# Reading a nanobody interface, swap by swap

The surface this nanobody covers is a patchwork of strands, loops and helices. Aromatic and other nonpolar side chains make up one part, the positively charged start of a helix another, and a loop with two adjacent arginines a third. It belongs to a pyridoxamine 5'-phosphate oxidase N-terminal domain-containing protein from Actinomycetota.

Target sequence: MAIADEQFISFTTFRRSGEAVATPTWVVAVSDGRVGFWTAMDTGKTKRLAHTPRVLLQPSDRRGKVKDSTTPVEGTAEMVRSGALFDEVQGRVREKYGFMTKVTKVLSTLGPQGRKGLTYADTVVLVRLAEQAG

Starting nanobody: QLQLVESGGGLVQAGGSMRLSCAASGTIDDYIMGWHRQAPGKQRELVAKIFRDRTEYDDSVKGRFTISRDNTKNTVYLQMNSLKVEDTAVYYCAAELESMPGILYWGQGTQVTVSS

The two are predicted to dock like this:
């Protein structure tokens, strides 16, 4: 199963020390052959990507437990905050995972009315996967 | 598999102060962290949340409670001042990835009892 067909992946970024930090993320296919997901700028993962674009992706459950009989896929990440690829990934994430965002609006009850409650997605991560099988 | 463990709850007199801690088993850099509470016979409600440099509070605790985080210790705090009997509840730490809204991870809770 291709990475882009998974519901969740374990997404690994690296501290300057080399320490790996893995978090679960969503994933969509991108029209240029990459994979992508949305996130917020100024988080641990985006700060790490700013200095180290090498990443690992591995199929996982929603909590980040990697699937048996899978191995990590190496990739190179880039972040975009506007433009055609940003808009594409935003749209594809909403299409693939939109039912989850509709359910979760009921659970986000703190804060003022308006757009603040459900997503902080102002950044798209685009990942070029390394060829695994040649 | 982020695990959350709350501590610091107990019995306190009205008007008093208490500090709750939430220790995470791993890095919380990418999480929206929050405190919820559930009073007897009531639904669990969000009390406070923190993401990056932004905090949000329920109106009933604004000005009395302060949420803070120390990412180097993977710990979140709730400083509760001017406690009232109606603050009595089980307090739960919660974590939510900003990239996957609506998927929350919960601690087991710590009881806070405010006596008059």
């Amino acid at each position: 199963m291709a990475i882009a067909d998974e519901q969740f992946i374990s997404f690994t970024t690296f501290r300057r020390s080399g320490e790996a930090v893995a978090t679960p993320t969503w994933v969509v296919a991108v029209s240029d052959g990459r994979v992508g997901f949305w996130t917020a700028m100024d988080t641990g993962k985006t700060k790490r990507l700013a200095h180290t674009p090498r990443v690992l992706l591995q199929p996982s459950d929603r909590r980040g437990k990697v699937k048996d009989s899978t191995t990590p896929v190496e990739g190179t990440a880039e972040m975009v905050r506007s433009g055609a690829l940003f808009d594409e990934v935003q749209g594809r994430v909403r299409e693939k995972y939109g039912f989850m965002t509709k359910v979760t609006k009921v659970l986000s009850t703190l804060g003022p009315q308006g757009r603040k409650g459900l997503t902080y997605a102002d950044t798209v991560v685009l990942v070029r996967l390394a060829e695994q099988a040649g | 598999q982020l695990q959350l463990v709350e501590s610091g709850g107990g019995l306190v007199q009205a008007g008093g102060s208490m500090r709750l801690s939430c220790a995470a088993s791993g890095t919380i850099d990418d999480y929206i962290m929050g405190w919820h509470r559930q009073a007897p016979g009531k639904q669990r409600e969000l009390v406070a949340k923190i993401f990056r440099d932004r905090t949000e509070y329920d109106d009933s605790v604004k000005g009395r409670f302060t949420i803070s985080r120390d990412n180097t210790k993977n710990t979140v705090y709730l400083q509760m001042n001017s406690l009232k009997v109606e603050d009595t509840a089980v307090y739960y730490c919660a974590a939510e990835l900003e990239s996957m809204p609506g998927i929350l991870y919960w601690g087991q809770g710590t009881q806070v009892t405010v006596s008059s």

Every structure and outcome here is computed rather than measured, with each swap's effect inferred from a model's assessment of the interface. Numbering runs sequentially along each chain, with no antibody scheme. Target residues are always marked as such, and all others belong to the binder, whose binding loops are CDR1, CDR2 and CDR3. Each mutant is built on the running best, initially the starting design, and compared with it.

## CDR2 and the edges of the site

The first mutant changes Lys49 to Asn in CDR2, where the lysine only grazes target Leu110 and Tyr120. Following the swap, the complex is predicted to be about equally stable, so Lys49 stays. The asparagine rests against target Leu107 and hydrogen bonds to its backbone, while Glu98 loses some packing elsewhere. The gains and losses may simply cancel.

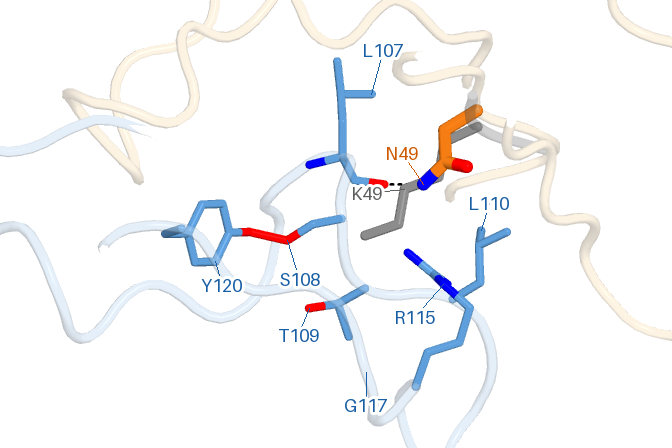
Lys49 to Asn near target Leu107, Leu110 and Tyr120, with the old side chain gray, the new one orange and target residues blue. Dashes in these pictures mark polar contacts in a single prediction; the text follows the consensus of the predictions, so the two can differ.

Next come Pro101 to Tyr and Tyr105 to Gln, both in CDR3. The proline lies against target Trp26, while Tyr105 leans on target Arg63 and hydrogen bonds to its backbone. Predicted affinity falls below that of the running best, and the pair is dropped. Tyr101 leaves the tryptophan for target Thr104 and Tyr120, and Gln105 still touches the arginine but lacks the hydrogen bond. Either loss could be responsible.

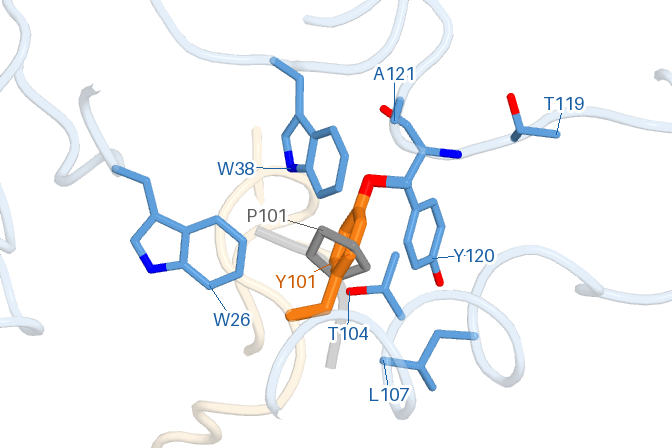
Pro101 to Tyr, with target Trp26, Thr104 and Tyr120.

Another mutant pairs Ile32 to Arg in CDR1 with Arg54 to Ser in CDR2. Ile32 touches target Tyr120, and Arg54 has no consistent partner. Once both swaps are in the sequence, affinity is expected to be about the same, and neither is kept. Arg32 meets the same tyrosine, perhaps through its hydrocarbon stem, and Ser54 stays out of steady contact.

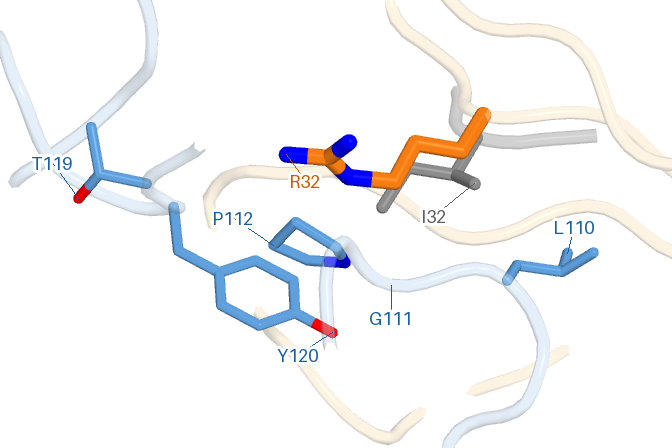
Ile32 to Arg beside target Leu110 and Tyr120.

Asp58 to Leu replaces a CDR2 residue that just brushes target Leu110. Modelled binding looks essentially unchanged, and Asp58 remains. The leucine finds no lasting contact, which suggests that this position is too peripheral for a hydrophobic side chain to bury itself against the target.

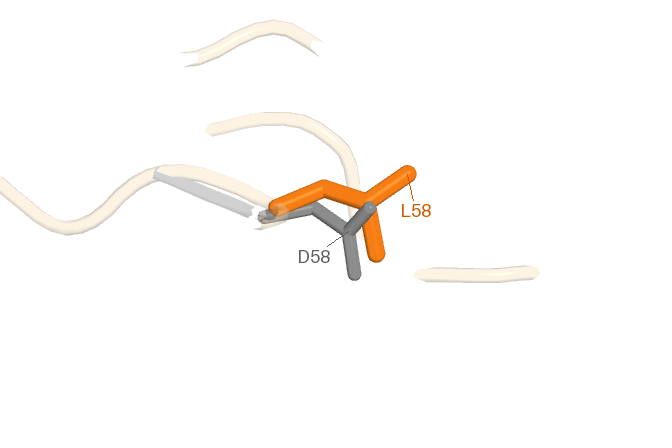
Asp58 to Leu, with the old binder laid onto the new pose and no target residue close enough to draw.

## CDR3 and its CDR2 neighbours

Glu98 to Asp shortens a CDR3 side chain by one carbon. The glutamate sits against target Thr39, Ala40 and Thr43, hydrogen bonds to target Thr39 and the backbone of target Ala40, and forms a salt bridge with target Lys45. The swap is expected to strengthen the complex, and this mutant becomes the running best. Aspartate keeps those hydrogen bonds and the salt bridge, while Asp30 gains its own bridge to target Lys45. The shorter acid may fit this polar spot with less flexibility to give up on binding.

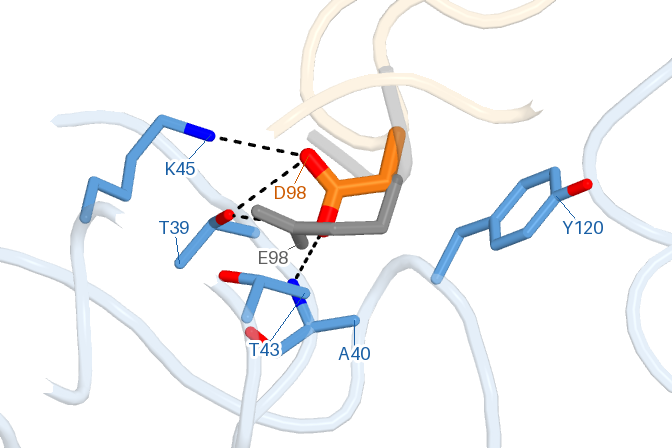
Glu98 to Asp among target Thr39, Ala40, Thr43 and Lys45.

Glu56 to Asp applies the same shortening in CDR2, where the glutamate skims target Leu110 and Gly111. Following this swap, the computed complex is about as stable as before, so Glu56 stays. The aspartate makes only glancing contact with target Gly111. Length probably matters little where an acid has no polar partner to reach.

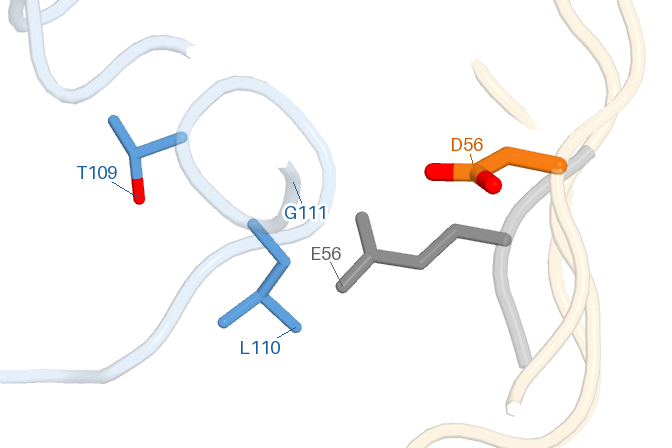
Glu56 to Asp near target Thr109, Leu110 and Gly111.

Pro101 to Ser revisits the proline resting on target Trp26. Predicted affinity improves over the running best, and Ser101 is carried forward with Asp98. Serine keeps the tryptophan contact, adds target Met100 and Val103, and hydrogen bonds to the backbone of that methionine. The backbones of Ser101 and Ile103 also bond to target Arg62. Proline's ring restricts the main chain, so a small, less constrained residue plausibly lets this stretch settle against the target.

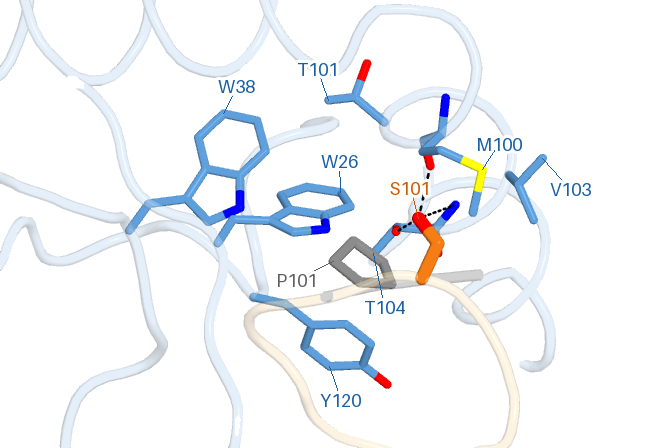
Pro101 to Ser, with target Trp26, Met100 and Val103.

The next mutant combines Met100 to Leu with Tyr105 to Arg. The binder's Met100 nestles among target Phe8, Pro24, Thr25 and Trp26, while Tyr105 lies along target Arg63 and bonds to its backbone. With both swaps in place, affinity is predicted to be lower, and they are set aside. Leucine keeps the methionine's partners, but Arg105 loses the hydrogen bond and brings a positive charge close to target Arg63. Repulsion is a likely cause, though the leucine could contribute too.

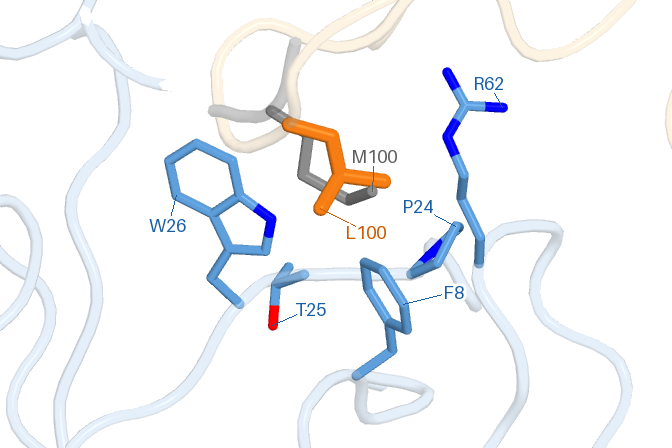
Met100 to Leu among target Phe8, Pro24, Thr25 and Trp26.

Phe51 to Thr in CDR2 comes with Glu96 to Met in CDR3. The phenylalanine covers target Ala40, Thr43 and Tyr120, whereas the glutamate scarcely reaches target Leu107. Modelled binding appears reduced, and neither swap is kept. The binder shifts, with Thr51 hydrogen bonding to target Asp42 and Met96 meeting target Tyr120. These contacts may not repay the loss of the aromatic ring, but the two effects cannot be separated here.

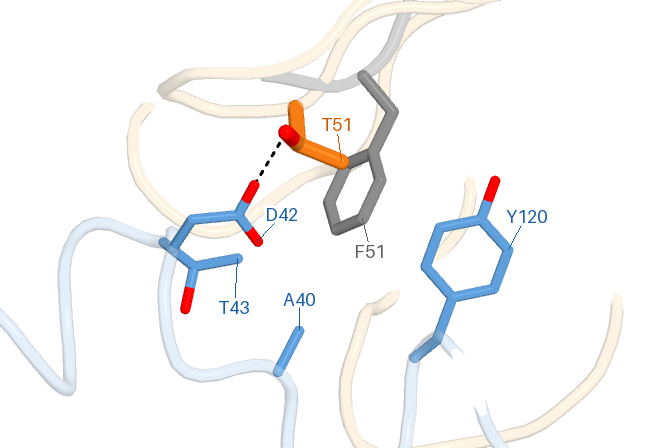
Phe51 to Thr, with target Ala40, Asp42, Thr43 and Tyr120.

Arg52 to Ile and Leu97 to Met involve the same two loops. Arg52 touches target Asp42 and hydrogen bonds to the backbone of target Met41, and Leu97 sits on target Pro24. Together the swaps are expected to strengthen the complex, and both join the running best. Ile52 gives up the hydrogen bond but stays against the aspartate, while Met97 spans target Thr23 and Pro24. Broader packing along the strand may help, although neither swap can take the credit alone.

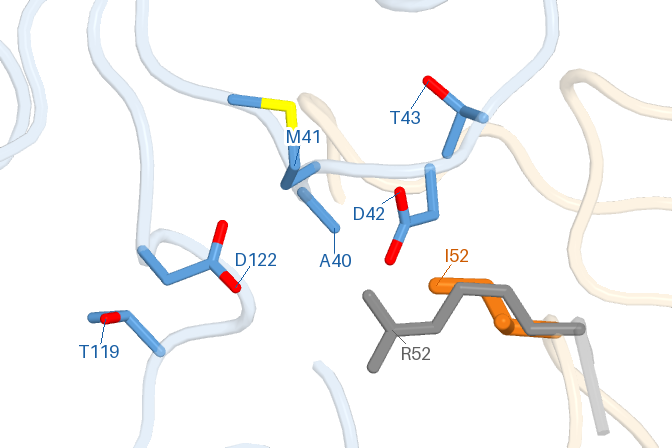
Arg52 to Ile beside target Met41, Asp42 and Thr43.

## Where CDR1 meets helix and strand

Asp30 to Val exchanges a CDR1 acid for a nonpolar side chain of similar size. The aspartate touches target Thr23, hydrogen bonds to the backbone of target Gly44 and Lys45, and forms salt bridges with target Lys45 and Arg48. Following the swap, the predicted complex is far less stable, so Asp30 stays. Valine retains only the threonine contact, the binder moves, and neighbouring Asp29 loses its hold on target Gly44 and Arg48. The start of a helix exposes backbone NH groups that suit a carboxylate, and valine's inability to satisfy them or the nearby charges probably explains the drop.

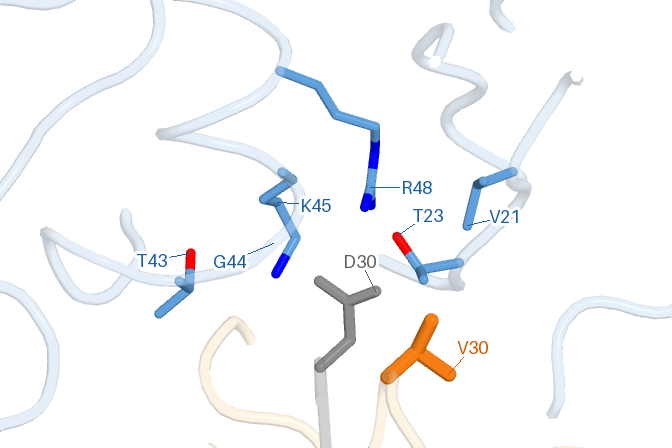
Asp30 to Val, with target Thr23, Gly44, Lys45 and Arg48.

Ile32 to Leu is paired with Met97 to Tyr. In the running best, Ile32 only grazes target Leu107, and Met97 lies across target Thr23 and Pro24. Predicted affinity drops sharply, and the pair is discarded. Leu32 reaches target Tyr120, while Tyr97 hydrogen bonds to target Thr23 and adds target Thr25 and Lys45 to its neighbours. These contacts do not explain the loss, though the bulky ring might crowd the lysine shared by Asp30 and Asp98.

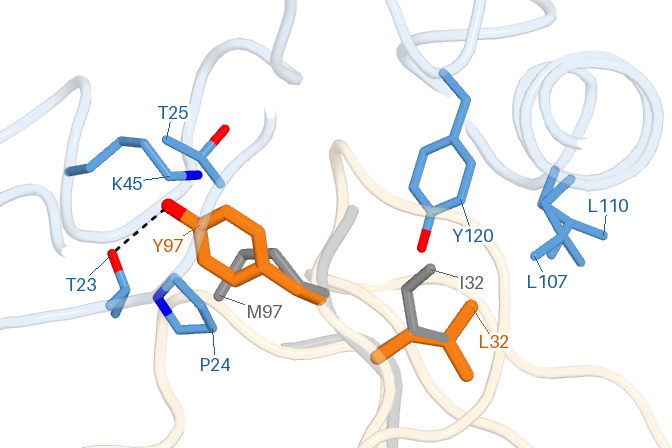
Met97 to Tyr and Ile32 to Leu, with target Thr23, Pro24, Lys45 and Tyr120.

## The target's loops and aromatic patch

Ile103 to Gln changes a CDR3 residue whose backbone hydrogen bonds to target Arg62. Once glutamine is in the sequence, affinity is expected to be much lower, and Ile103 is retained. Gln103 touches the arginine and hydrogen bonds to it, but the binder repositions, and Ser101 loses both target Trp26 and its bond to target Met100. The isoleucine may be helping to hold CDR3 in shape.

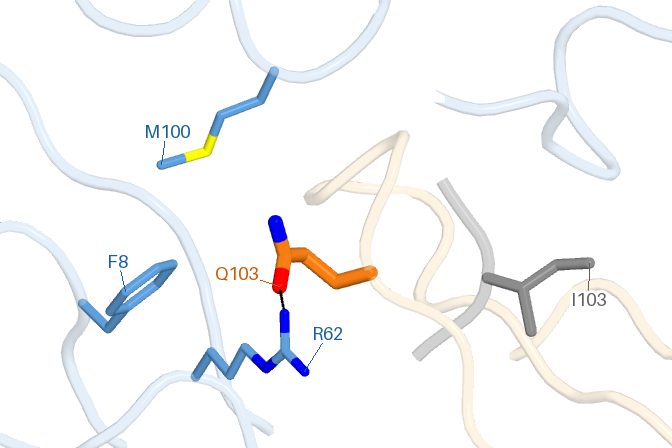
Ile103 to Gln near target Phe8, Arg62 and Met100, with the old binder laid onto the new pose.

Phe51 to Ile changes only the CDR2 ring, which now rests on target Ala40 and Thr43. Computed binding looks weaker, so Phe51 stays. Isoleucine makes no steady contact with the target. Since the earlier threonine also left these partners behind, the position seems to need the reach and broad face of the ring, beyond hydrophobicity alone.

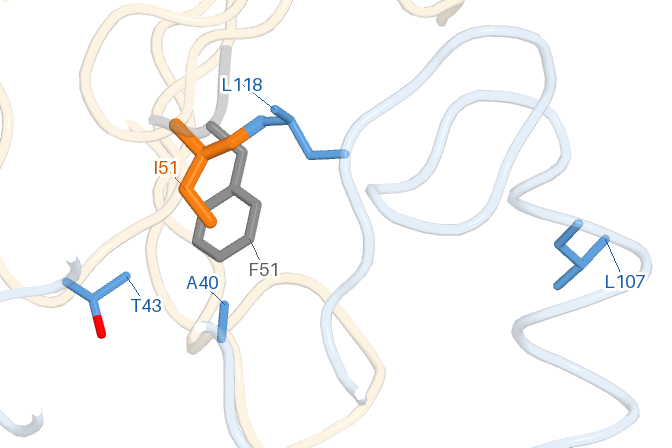
Phe51 to Ile, with target Ala40, Thr43, Leu107 and Leu118.

Ile32 to Pro arrives with Gly102 to Ala. Ile32 makes its faint contact with target Leu107, and the backbone of Gly102 hydrogen bonds to target Arg62. The pair is expected to weaken the complex and is not carried forward. Pro32 has no consistent partner, and Ala102 loses the bond, merely brushing the arginine. Both swaps restrict the backbone, so either could distort its loop.

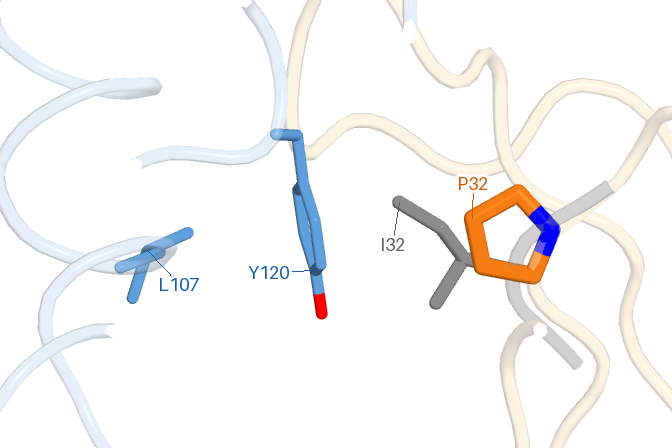
Ile32 to Pro near target Leu107 and Tyr120.

Gly102 to Leu alters only that glycine, with its backbone bond to target Arg62. Following the swap, the modelled complex is less stable, and Gly102 remains. Leucine hardly touches target Arg62 and Met100, the bond disappears, and Ser101 loses contacts as the binder shifts. Alanine lost the same bond, which suggests that this turn needs glycine's small size or backbone freedom.

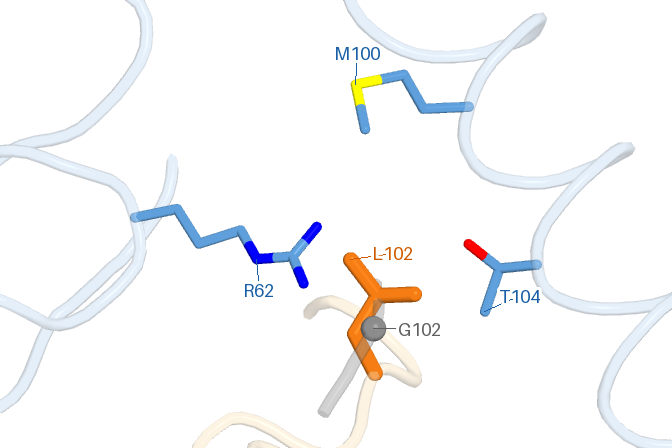
Gly102 to Leu, with target Arg62, Met100 and Thr104.

Tyr105 to Gln now appears alone, replacing the residue that lies along target Arg63 and bonds to its backbone. Predicted affinity is greatly diminished versus the running best, which keeps Tyr105. As before, glutamine touches the arginine without the hydrogen bond, and this time the binder also moves. Tyrosine probably suits the spot by offering both a flat face for arginine to lie against and a far-reaching hydroxyl.

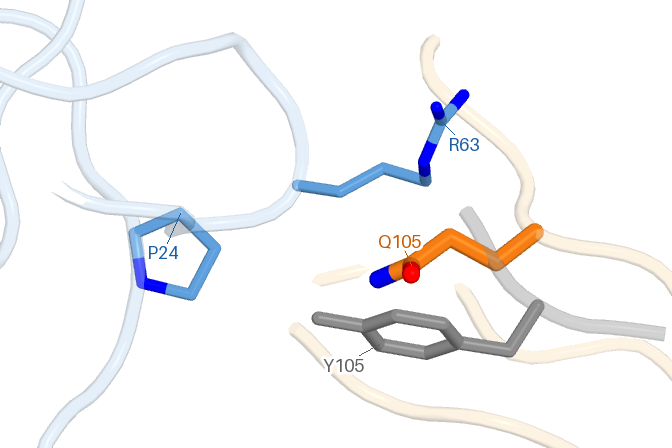
Tyr105 to Gln, with target Pro24 and Arg63.

Met100 to Ser shrinks the binder side chain lodged among target Phe8, Pro24, Thr25, Trp26 and Arg62. With serine in place, affinity is predicted to be lower, and the methionine stays. Of those partners, Ser100 reaches only the proline, and the binder settles differently. A small polar residue likely leaves this mostly nonpolar patch underfilled.

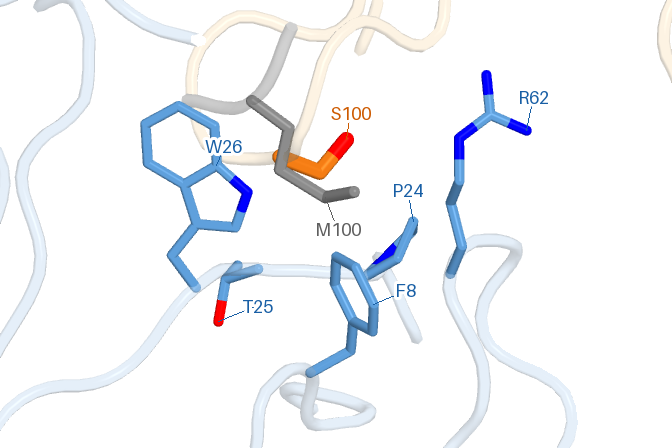
Met100 to Ser among target Phe8, Pro24, Trp26 and Arg62.

## The interface as a whole

The best variant in the series carries Arg52 to Ile, Leu97 to Met, Glu98 to Asp and Pro101 to Ser. It is predicted to bind far better than the starting design, and its interface is modelled with confidence.

Final nanobody: QLQLVESGGGLVQAGGSMRLSCAASGTIDDYIMGWHRQAPGKQRELVAKIFIDRTEYDDSVKGRFTISRDNTKNTVYLQMNSLKVEDTAVYYCAAEMDSMSGILYWGQGTQVTVSS

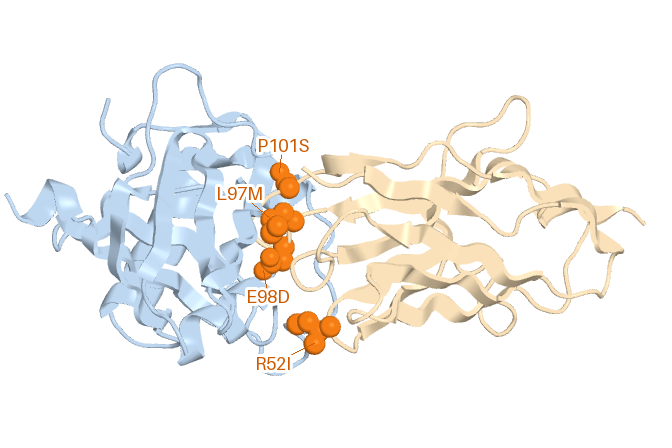
The final complex, with the target pale blue, the binder pale orange and side chains that differ from the start as orange spheres.

The predictions favor short acids around the start of the target's charged helix. Asp30 and Asp98 share target Lys45 and bond to nearby backbone, while Asp29 joins Asp30 at target Arg48. Nonpolar packing flanks them: the Phe51 ring on target Ala40 and Thr43, and a long hydrophobic side chain at binder position 100 against target Phe8, Pro24 and Trp26. Ile52 and Met97 are favored as a pair.

Along target Arg62 and Arg63, the shape of CDR3 appears to matter, since many of the hydrogen bonds come from its backbone. The predictions favor a small serine at 101, glycine at 102, a hydrophobic isoleucine at 103 and an aromatic tyrosine at 105. The swaps tried at binder positions 49, 54, 56 and 58 make little computed difference.

The models argue against a nonpolar residue at binder position 30, a smaller side chain at 51, a small polar one at 100, bulk at 102, and glutamine at 103 or 105. Tyrosine at 97 and a positive charge at 105 are also suspect, though each appears only alongside another swap.